# Side-chain changes in a minibinder against a bacterial guanylyltransferase

The target is a probable molybdenum cofactor guanylyltransferase from bacteria, or possibly one domain of it. The binding site combines the target's C-terminal helix and final tyrosine with a stretch near its N-terminus and a neighboring acidic patch.

Target sequence: MYSDITGIILAGGKSSRMGVNKSFLRLGNQTIIERITDLMNSLFKEVIIITNTPEEYEFLNRSLHKDIYIGYGPLGGIHSGLIYSKTEKNFVISCDVPRMTKEMIEYIVNFQTHKPIVFCQAGGYHQPLVGIYKKKIIVEIEKFLSDNTKTADKSFHHFLKDVNAELIDPKDLPFYKDEIFFNVNNPDDYSLILSEYY

The binder is an 80-residue minibinder whose first helix runs across the site, while its second helix meets the end of the target chain.

Starting binder sequence: SEEAIRRTRQAIAQVLVKLAKVNYPMRLAGKKYRKAQAEGKATGRVTREFQAEMRALRAIRAGVRRELKVQEDKLARLRQ

Structure prediction before any mutation:
Amino acid sequence: MYSDITGIILAGGKSSRMGVNKSFLRLGNQTIIERITDLMNSLFKEVIIITNTPEEYEFLNRSLHKDIYIGYGPLGGIHSGLIYSKTEKNFVISCDVPRMTKEMIEYIVNFQTHKPIVFCQAGGYHQPLVGIYKKKIIVEIEKFLSDNTKTADKSFHHFLKDVNAELIDPKDLPFYKDEIFFNVNNPDDYSLILSEYY
Amino acid sequence: SEEAIRRTRQAIAQVLVKLAKVNYPMRLAGKKYRKAQAEGKATGRVTREFQAEMRALRAIRAGVRRELKVQEDKLARLRQ
């Protein structure tokens, strides 16, 4: 149980491709948000949830906070999570990766680096919404957001190009499987993951 | 067959999406009504309107649950 690392869950709003808030889709006996929250609670003493609809998440009995900078997607959520966190080191996770494992998180959390951001390259893509974010990057986030008043062209991807992140390649780890980073973005993804439960 | 199993899982996914779509407004209506009760604003009219809304949503949910049962039974038959 890590007491010096805060778990930060990004529980985004509606998915246009799904037509619902995918956090509340079931995988077996639990919703996705319940699975992610249980996983994070098993690892971190303090867990907070960043959502712009906190009333939907009250049943989880965790600290709930909205984006401070509205309209900036995941970067706004990370910023708010870091602001409300009381620890320098934080583990951020989105609800897009319901197959995430304790072992994968522990590996990321224990990775030795001086860099303030740590995430994986997995499944052919960068996975920055599953990773370590140090509180000290708040200054860089605020600088980036202040220099850019339009949200359409100022994505999280652009922010990440300018920051010094540690990139983990997990492919050779004995516990690693590509499905750990499987993202649920559309009904076909959801149907595929349901094969584990039906 | 494997294809029939796959198609049935897809149908289950669609039904579970429908279930989420009806469960959300039910949760919001419940919270709104409980807030009105706590504030002493749950008049007879407010209570009747809440009850009518919940009756309609429960009917929709029951239909969705019957759909889910049909697909789950179909999957069970396909898998032996």

All structures and binding outcomes here are computational estimates, and none has been measured in an experiment. Each mutant is made from the best design so far and compared with it.

## Arg9 to Tyr

Binder Arg9, in the first helix, rests against target Ser195 and hydrogen bonds to the backbone of target Tyr198. What happens when it becomes tyrosine?

Computed binding goes up sharply, and the change is carried forward. Tyr9 gives up the hydrogen bond but lies against target Leu194, Ser195 and Tyr198. A broad ring probably covers this largely nonpolar patch better than a flexible, charged chain does.

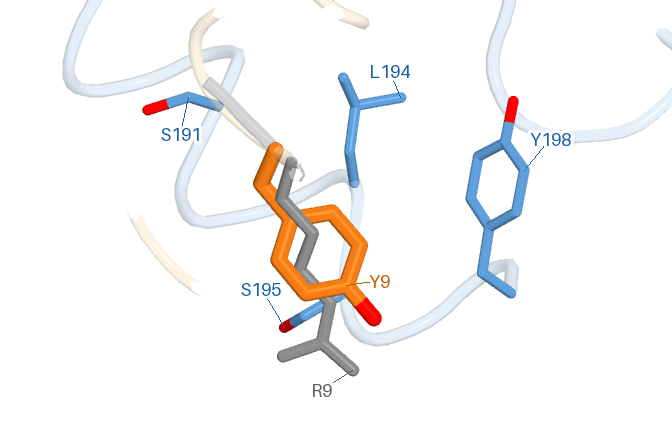
Binder Arg9 to Tyr, with the old side chain in gray, the new one in orange, and target Ser191, Leu194, Ser195 and Tyr198 in blue. Here and below, any dashes link polar atoms that lie close in one sampled model; the text goes by what most predictions agree on, which may be fewer bonds.

## Tyr9 to Gln and Ala20 to Tyr

Binder Tyr9 covers target Leu194, Ser195 and Tyr198, while binder Ala20 only grazes target Val20, Phe24 and Leu25. How does a mutant with Gln9 and Tyr20 fare?

The calculation strongly disfavors the pair, and neither change is kept. No reliable bound arrangement is predicted. Glutamine may sacrifice nonpolar contact, or tyrosine may crowd the target, but their effects cannot be separated.

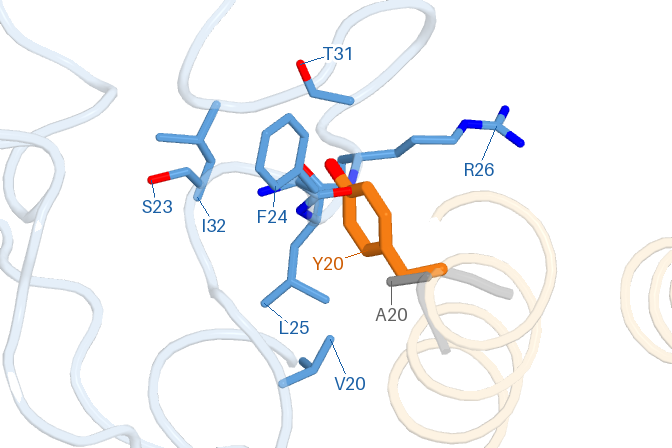
Binder Ala20 to Tyr, overlaid on the earlier design's pose, near target Val20, Phe24, Leu25 and Arg26.

## Tyr24 to Lys

Binder Tyr24 leans on target Glu56. How does lysine compare beside this acidic residue?

Computed binding goes down, so tyrosine stays. Lys24 still touches Glu56 but forms no salt bridge, and binder Val17 loses contact with target Leu25. A nearby opposite charge apparently does not make up for the ring.

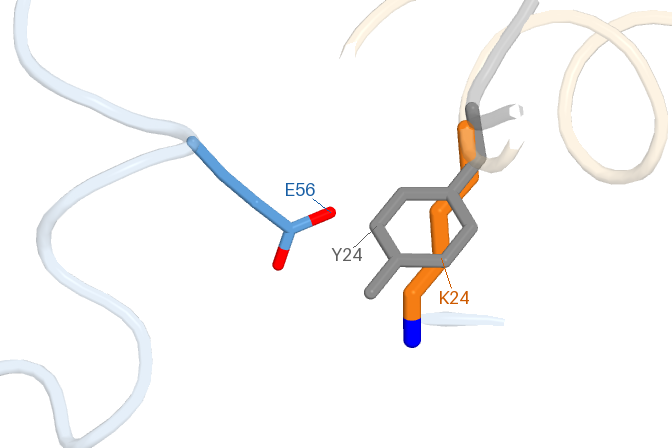
Binder Tyr24 to Lys beside target Glu56.

## Arg79 to Lys

In the best design so far, binder Arg79, on the second helix, only brushes target Tyr198. Does lysine make a difference?

Computed binding is about the same, and arginine is retained. Lys79 hydrogen bonds to the backbone of Tyr198, while binder Val17 parts from target Leu25. A bond between two chain ends, probably exposed to water, may be worth little.

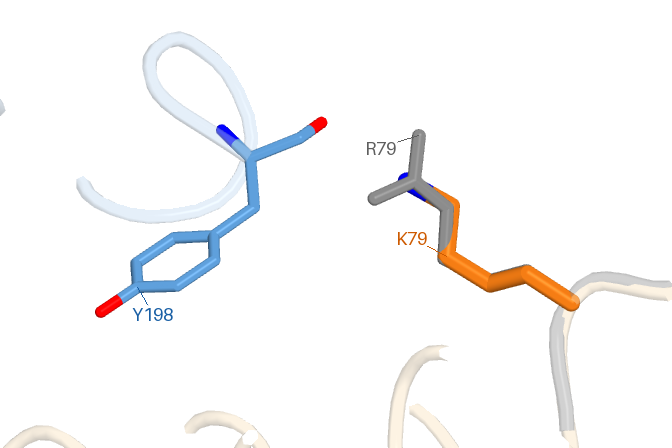
Binder Arg79 to Lys beside target Tyr198.

## Leu16 to Ile

Binder Leu16 sits against target Tyr190 and Leu194. What follows from substituting its isomer, isoleucine?

Computed binding falls steeply, and leucine stays. The mutant cannot be placed on the target with confidence. Isoleucine branches closer to the backbone, so it probably cannot fill the same space despite being similarly hydrophobic.

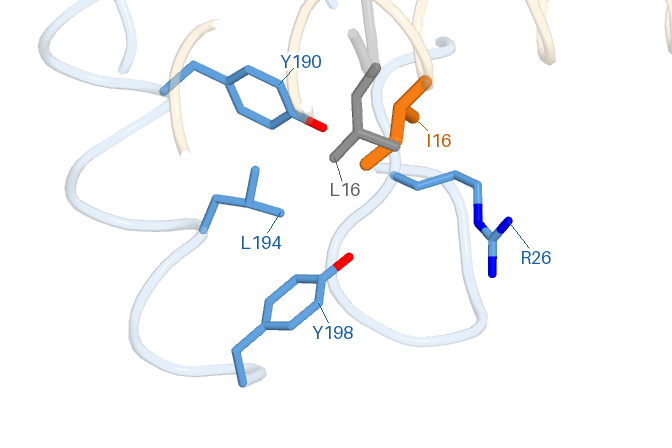
Binder Leu16 to Ile among target Arg26, Tyr190, Leu194 and Tyr198.

## Tyr9 to Leu

The ring of binder Tyr9 meets target Leu194, Ser195 and Tyr198. How does leucine do in its place?

The calculation rates the two about equally, and Tyr9 remains. Leu9 touches Leu194 and Ser195 but not Tyr198. This suggests that nonpolar bulk against the target helix matters more here than aromatic character.

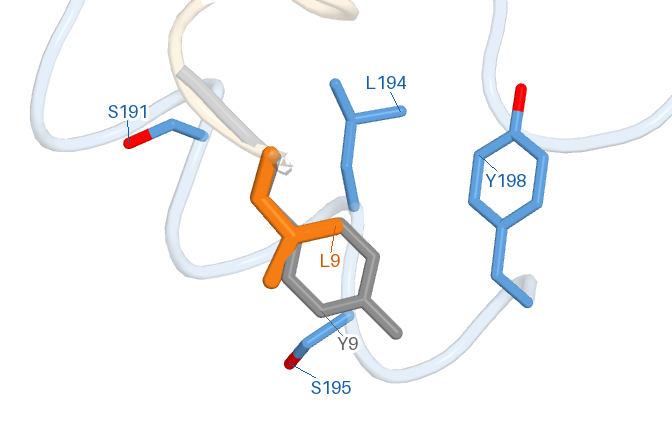
Binder Tyr9 to Leu with target Ser191, Leu194, Ser195 and Tyr198.

## Ala13 to Phe

The methyl group of binder Ala13 contacts target Tyr190 and Ser191. What does a phenylalanine do here?

It is heavily disfavored by the calculation and is dropped. No dependable complex emerges. The binder and target helices probably approach too closely at this point to admit a ring.

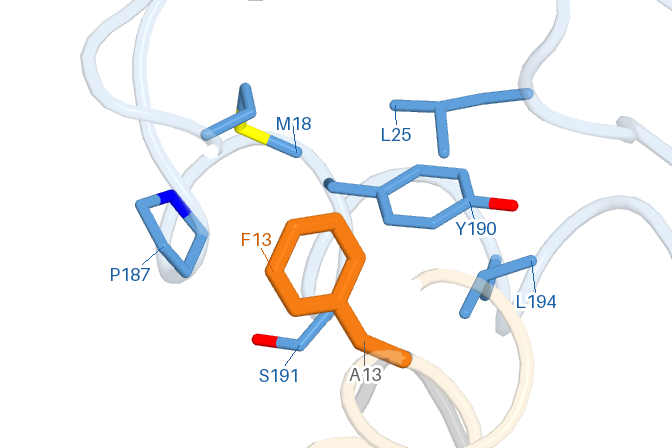
Binder Ala13 to Phe, overlaid on the earlier design's pose, near target Pro187, Tyr190, Ser191 and Leu194.

## Val17 to Tyr

Binder Val17 touches target Val20, Leu25 and Tyr190. Which way does tyrosine move the result?

Computed binding goes down, and the change is set aside. Tyr17 keeps those partners and also reaches target Met18 and Pro187, so the contacts alone do not explain the loss. Its length or polar hydroxyl may be awkward in this nonpolar hollow.

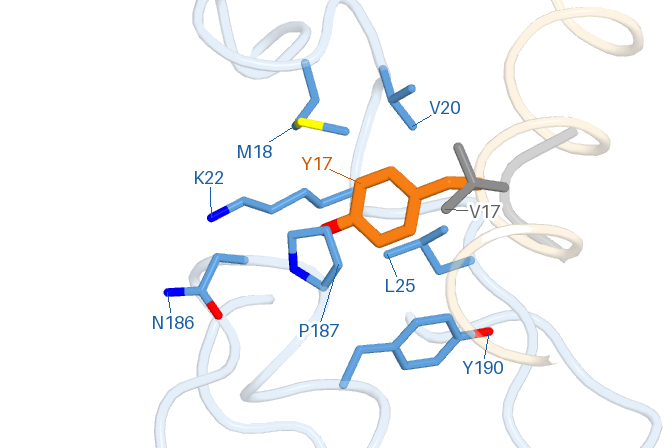
Binder Val17 to Tyr among target Met18, Val20, Leu25, Pro187 and Tyr190.

## Leu75 to Val

Binder Leu75, in the second helix, lies against target Tyr198. What is the effect of shortening it to valine?

The mutant is disfavored by the calculation, leaving leucine in place. Val75 hardly reaches Tyr198, and binder Val17 loses target Leu25. Leucine's extra length probably helps enclose the target's terminal ring.

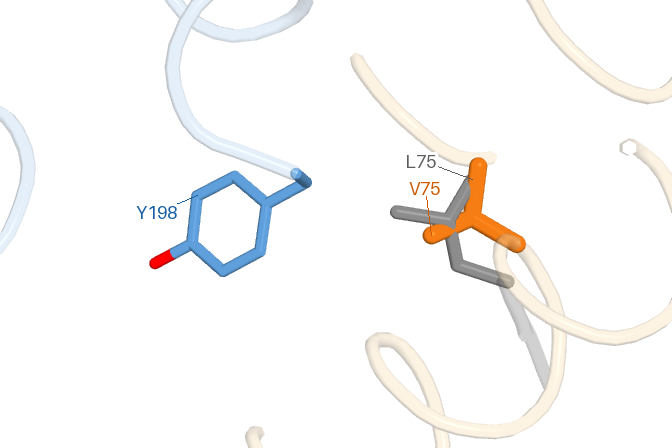
Binder Leu75 to Val beside target Tyr198.

## Ala13 to Gly

Binder Ala13 faces target Tyr190 and Ser191. What happens when glycine removes its side chain altogether?

Computed binding drops a long way, and alanine is kept. The prediction settles on no trustworthy placement. Glycine likely leaves a gap at the interface and also makes the binder helix less stable.

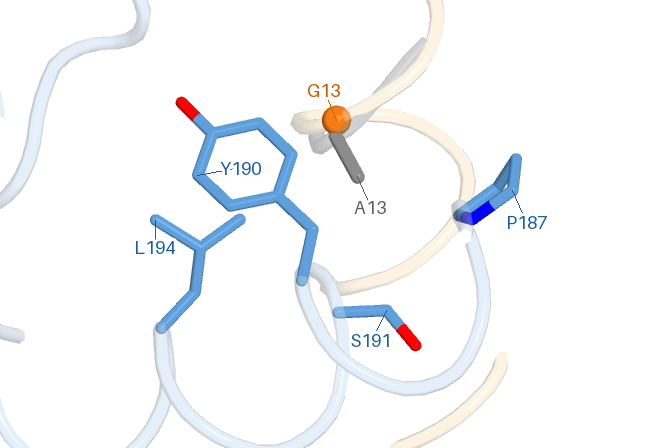
Binder Ala13 to Gly, overlaid on the earlier design's pose, near target Pro187, Tyr190, Ser191 and Leu194.

## Ala13 to Val

Valine is modestly larger than binder Ala13, which contacts target Tyr190 and Ser191. How does it compare?

The calculation disfavors it strongly, so alanine again stays. Val13 keeps both partners and adds target Pro187, but binder Tyr9 loses target Leu194, and binder Val17 loses target Leu25 and Tyr190. The branched side chain seems to wedge the helices apart, disturbing contacts a turn away on either side.

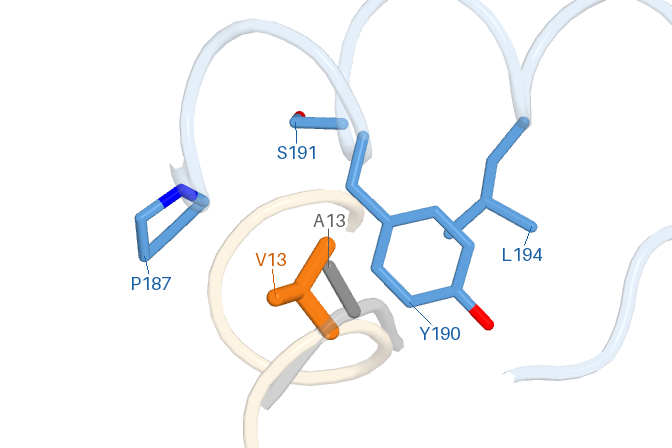
Binder Ala13 to Val with target Pro187, Tyr190, Ser191 and Leu194.

## Ala20 to Glu and Tyr24 to His

Binder Ala20 makes only glancing contact with target Val20, Phe24 and Leu25, and binder Tyr24 rests on target Glu56. What comes of introducing Glu20 and His24 together?

The pair is favored by the calculation, and both changes are carried forward. Glu20 settles against target Val20 and Phe24, and His24 hydrogen bonds to Glu56, although binder Val17 loses target Leu25. The gain could come from glutamate's methylene groups covering nonpolar surface, from histidine's hydrogen bond, or from both.

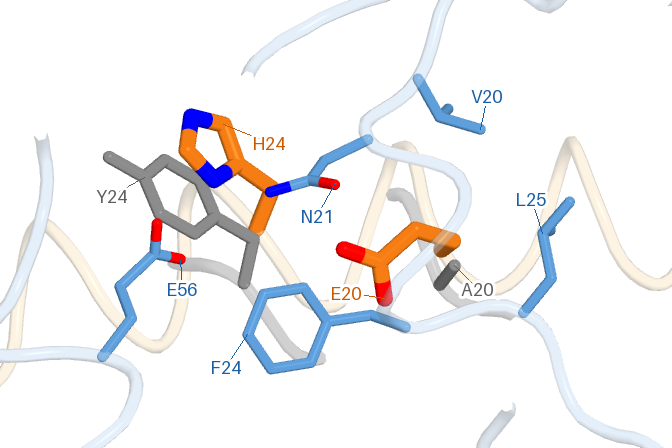
Binder Ala20 to Glu and Tyr24 to His with target Val20, Asn21, Phe24, Leu25 and Glu56.

## Gln10 to Lys

Binder Gln10 lies alongside target Ser191. Does the positive charge of lysine matter here?

Computed binding holds about level, and glutamine remains. Lys10 makes the same contact with Ser191, which suggests that either long polar side chain can serve.

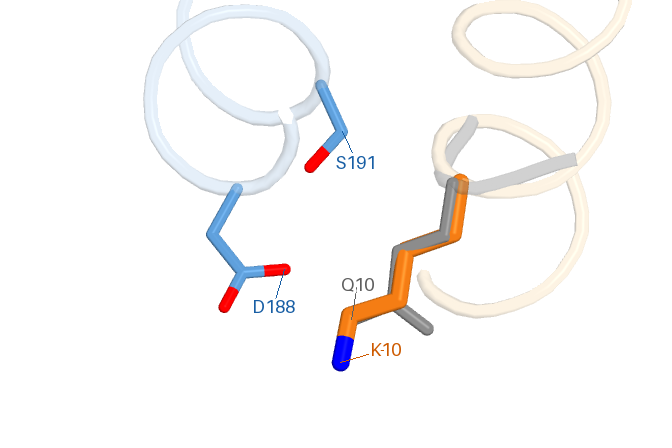
Binder Gln10 to Lys near target Asp188 and Ser191.

## Ala13 to Ser

Binder Ala13 still sits against target Tyr190 and Ser191. What does adding a hydroxyl, as serine, do?

Computed binding is essentially unchanged, and alanine is retained. Ser13 preserves both contacts. Serine is probably small enough to fit where valine and phenylalanine do not, while supplying the side-chain carbon that glycine lacks.

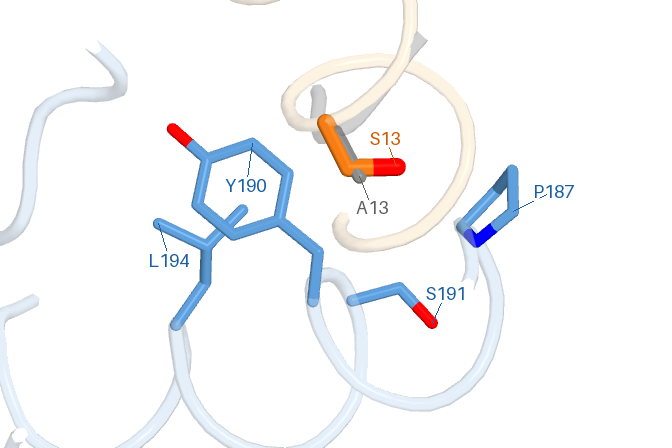
Binder Ala13 to Ser with target Pro187, Tyr190, Ser191 and Leu194.

## Val17 to Ile

Binder Val17 now contacts target Val20 and Tyr190. How does isoleucine, one carbon larger, fare?

Computed binding goes up, and this mutant becomes the best design so far. Ile17 holds both contacts and extends to target Pro187. Tyrosine also reaches that proline yet is disfavored, so the benefit probably lies in filling the space with a compact, wholly nonpolar group.

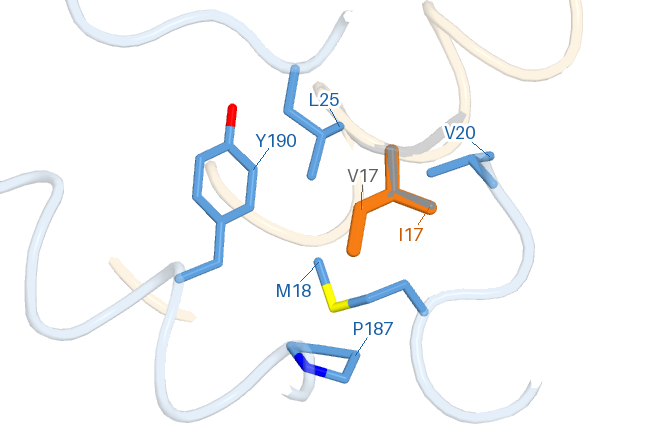
Binder Val17 to Ile among target Met18, Val20, Leu25, Pro187 and Tyr190.

## Arg79 to Lys alongside Ile17, Glu20 and His24

In this background, binder Arg79 hydrogen bonds to the backbone of target Tyr198. What does lysine do now?

The calculation shows no clear preference, and arginine stays. Lys79 makes the same hydrogen bond, so the two appear interchangeable. A salt bridge also appears between binder Lys31 and target Glu58, without evident benefit.

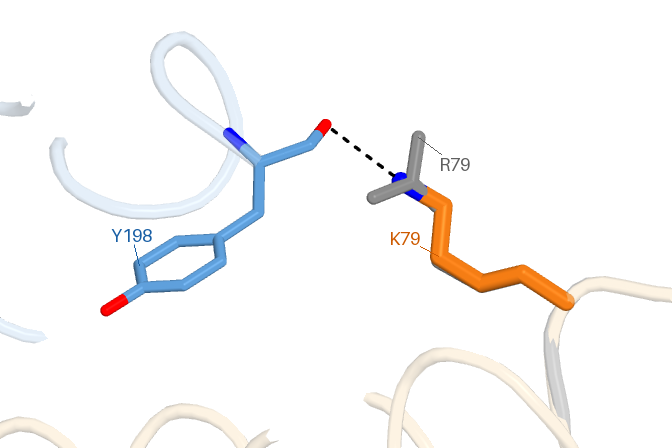
Binder Arg79 to Lys next to target Tyr198.

## Lys21 to Glu and Ala38 to Glu

Binder Lys21 touches target Val20, whereas binder Ala38 has no consistent partner on the target. What if both become glutamate?

Computed binding hardly moves, and neither change is adopted. Glu21 still meets Val20, Glu38 remains unengaged, and binder Ile17 picks up target Met18. The contact at position 21 probably relies on the side chain's carbons more than its charge.

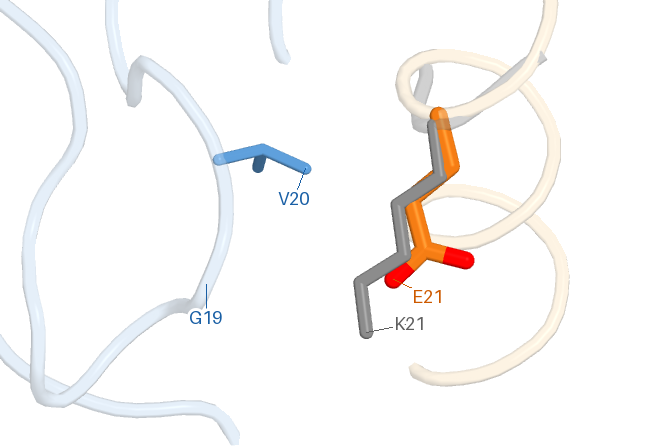
Binder Lys21 to Glu near target Gly19 and Val20.

## Arg27 to Lys

Binder Arg27 lies against target Phe24 and forms a salt bridge with target Glu56. How does lysine compare?

Computed binding stays roughly where it is, and arginine is kept. Lys27 loses the salt bridge and only skims Phe24, so the contacts do not account for the even result. These interactions near the rim may contribute little.

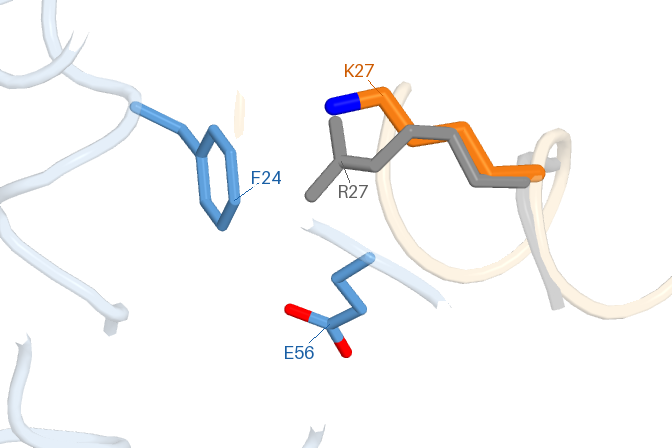
Binder Arg27 to Lys with target Phe24 and Glu56.

## Arg9 to Tyr, Val17 to Ile, Ala20 to Glu and Tyr24 to His together

The best design overall carries these four changes. The calculation favors it strongly over the start, and its interface is predicted with confidence.

Final binder sequence: SEEAIRRTYQAIAQVLIKLEKVNHPMRLAGKKYRKAQAEGKATGRVTREFQAEMRALRAIRAGVRRELKVQEDKLARLRQ

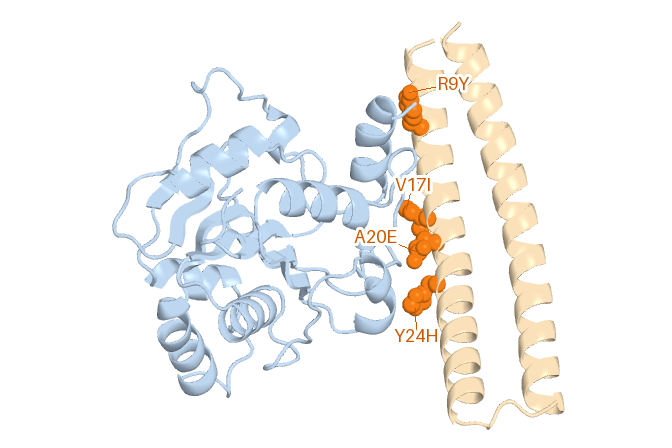
The whole final complex, with the target in pale blue, the binder in pale orange, and the side chains that differ from the start as orange spheres.

## What this target wants from a binder

The predictions favor a closely fitted, mostly nonpolar face against target Tyr190, Ser191, Leu194 and Tyr198. On the binder, that means tyrosine or leucine at position 9, a small alanine or serine at 13, leucine at 16 and isoleucine at 17. Binder Leu75 supplies the reach to target Tyr198, which also contacts binder Ile12 and Glu72, both untested.

Toward target Val20, Phe24 and Glu56, the predictions favor binder Glu20 and His24 as a pair. Binder positions 10, 27 and 79 accept lysine, and 21 and 38 together accept glutamate, with little effect on computed binding.

The changes to avoid, according to the calculation, are glycine, valine or phenylalanine at binder position 13, isoleucine at 16, tyrosine at 17, lysine at 24, valine at 75, a return to arginine at 9, and Gln9 combined with Tyr20. At the center of this site, side-chain shape appears to matter more than reaching additional target residues.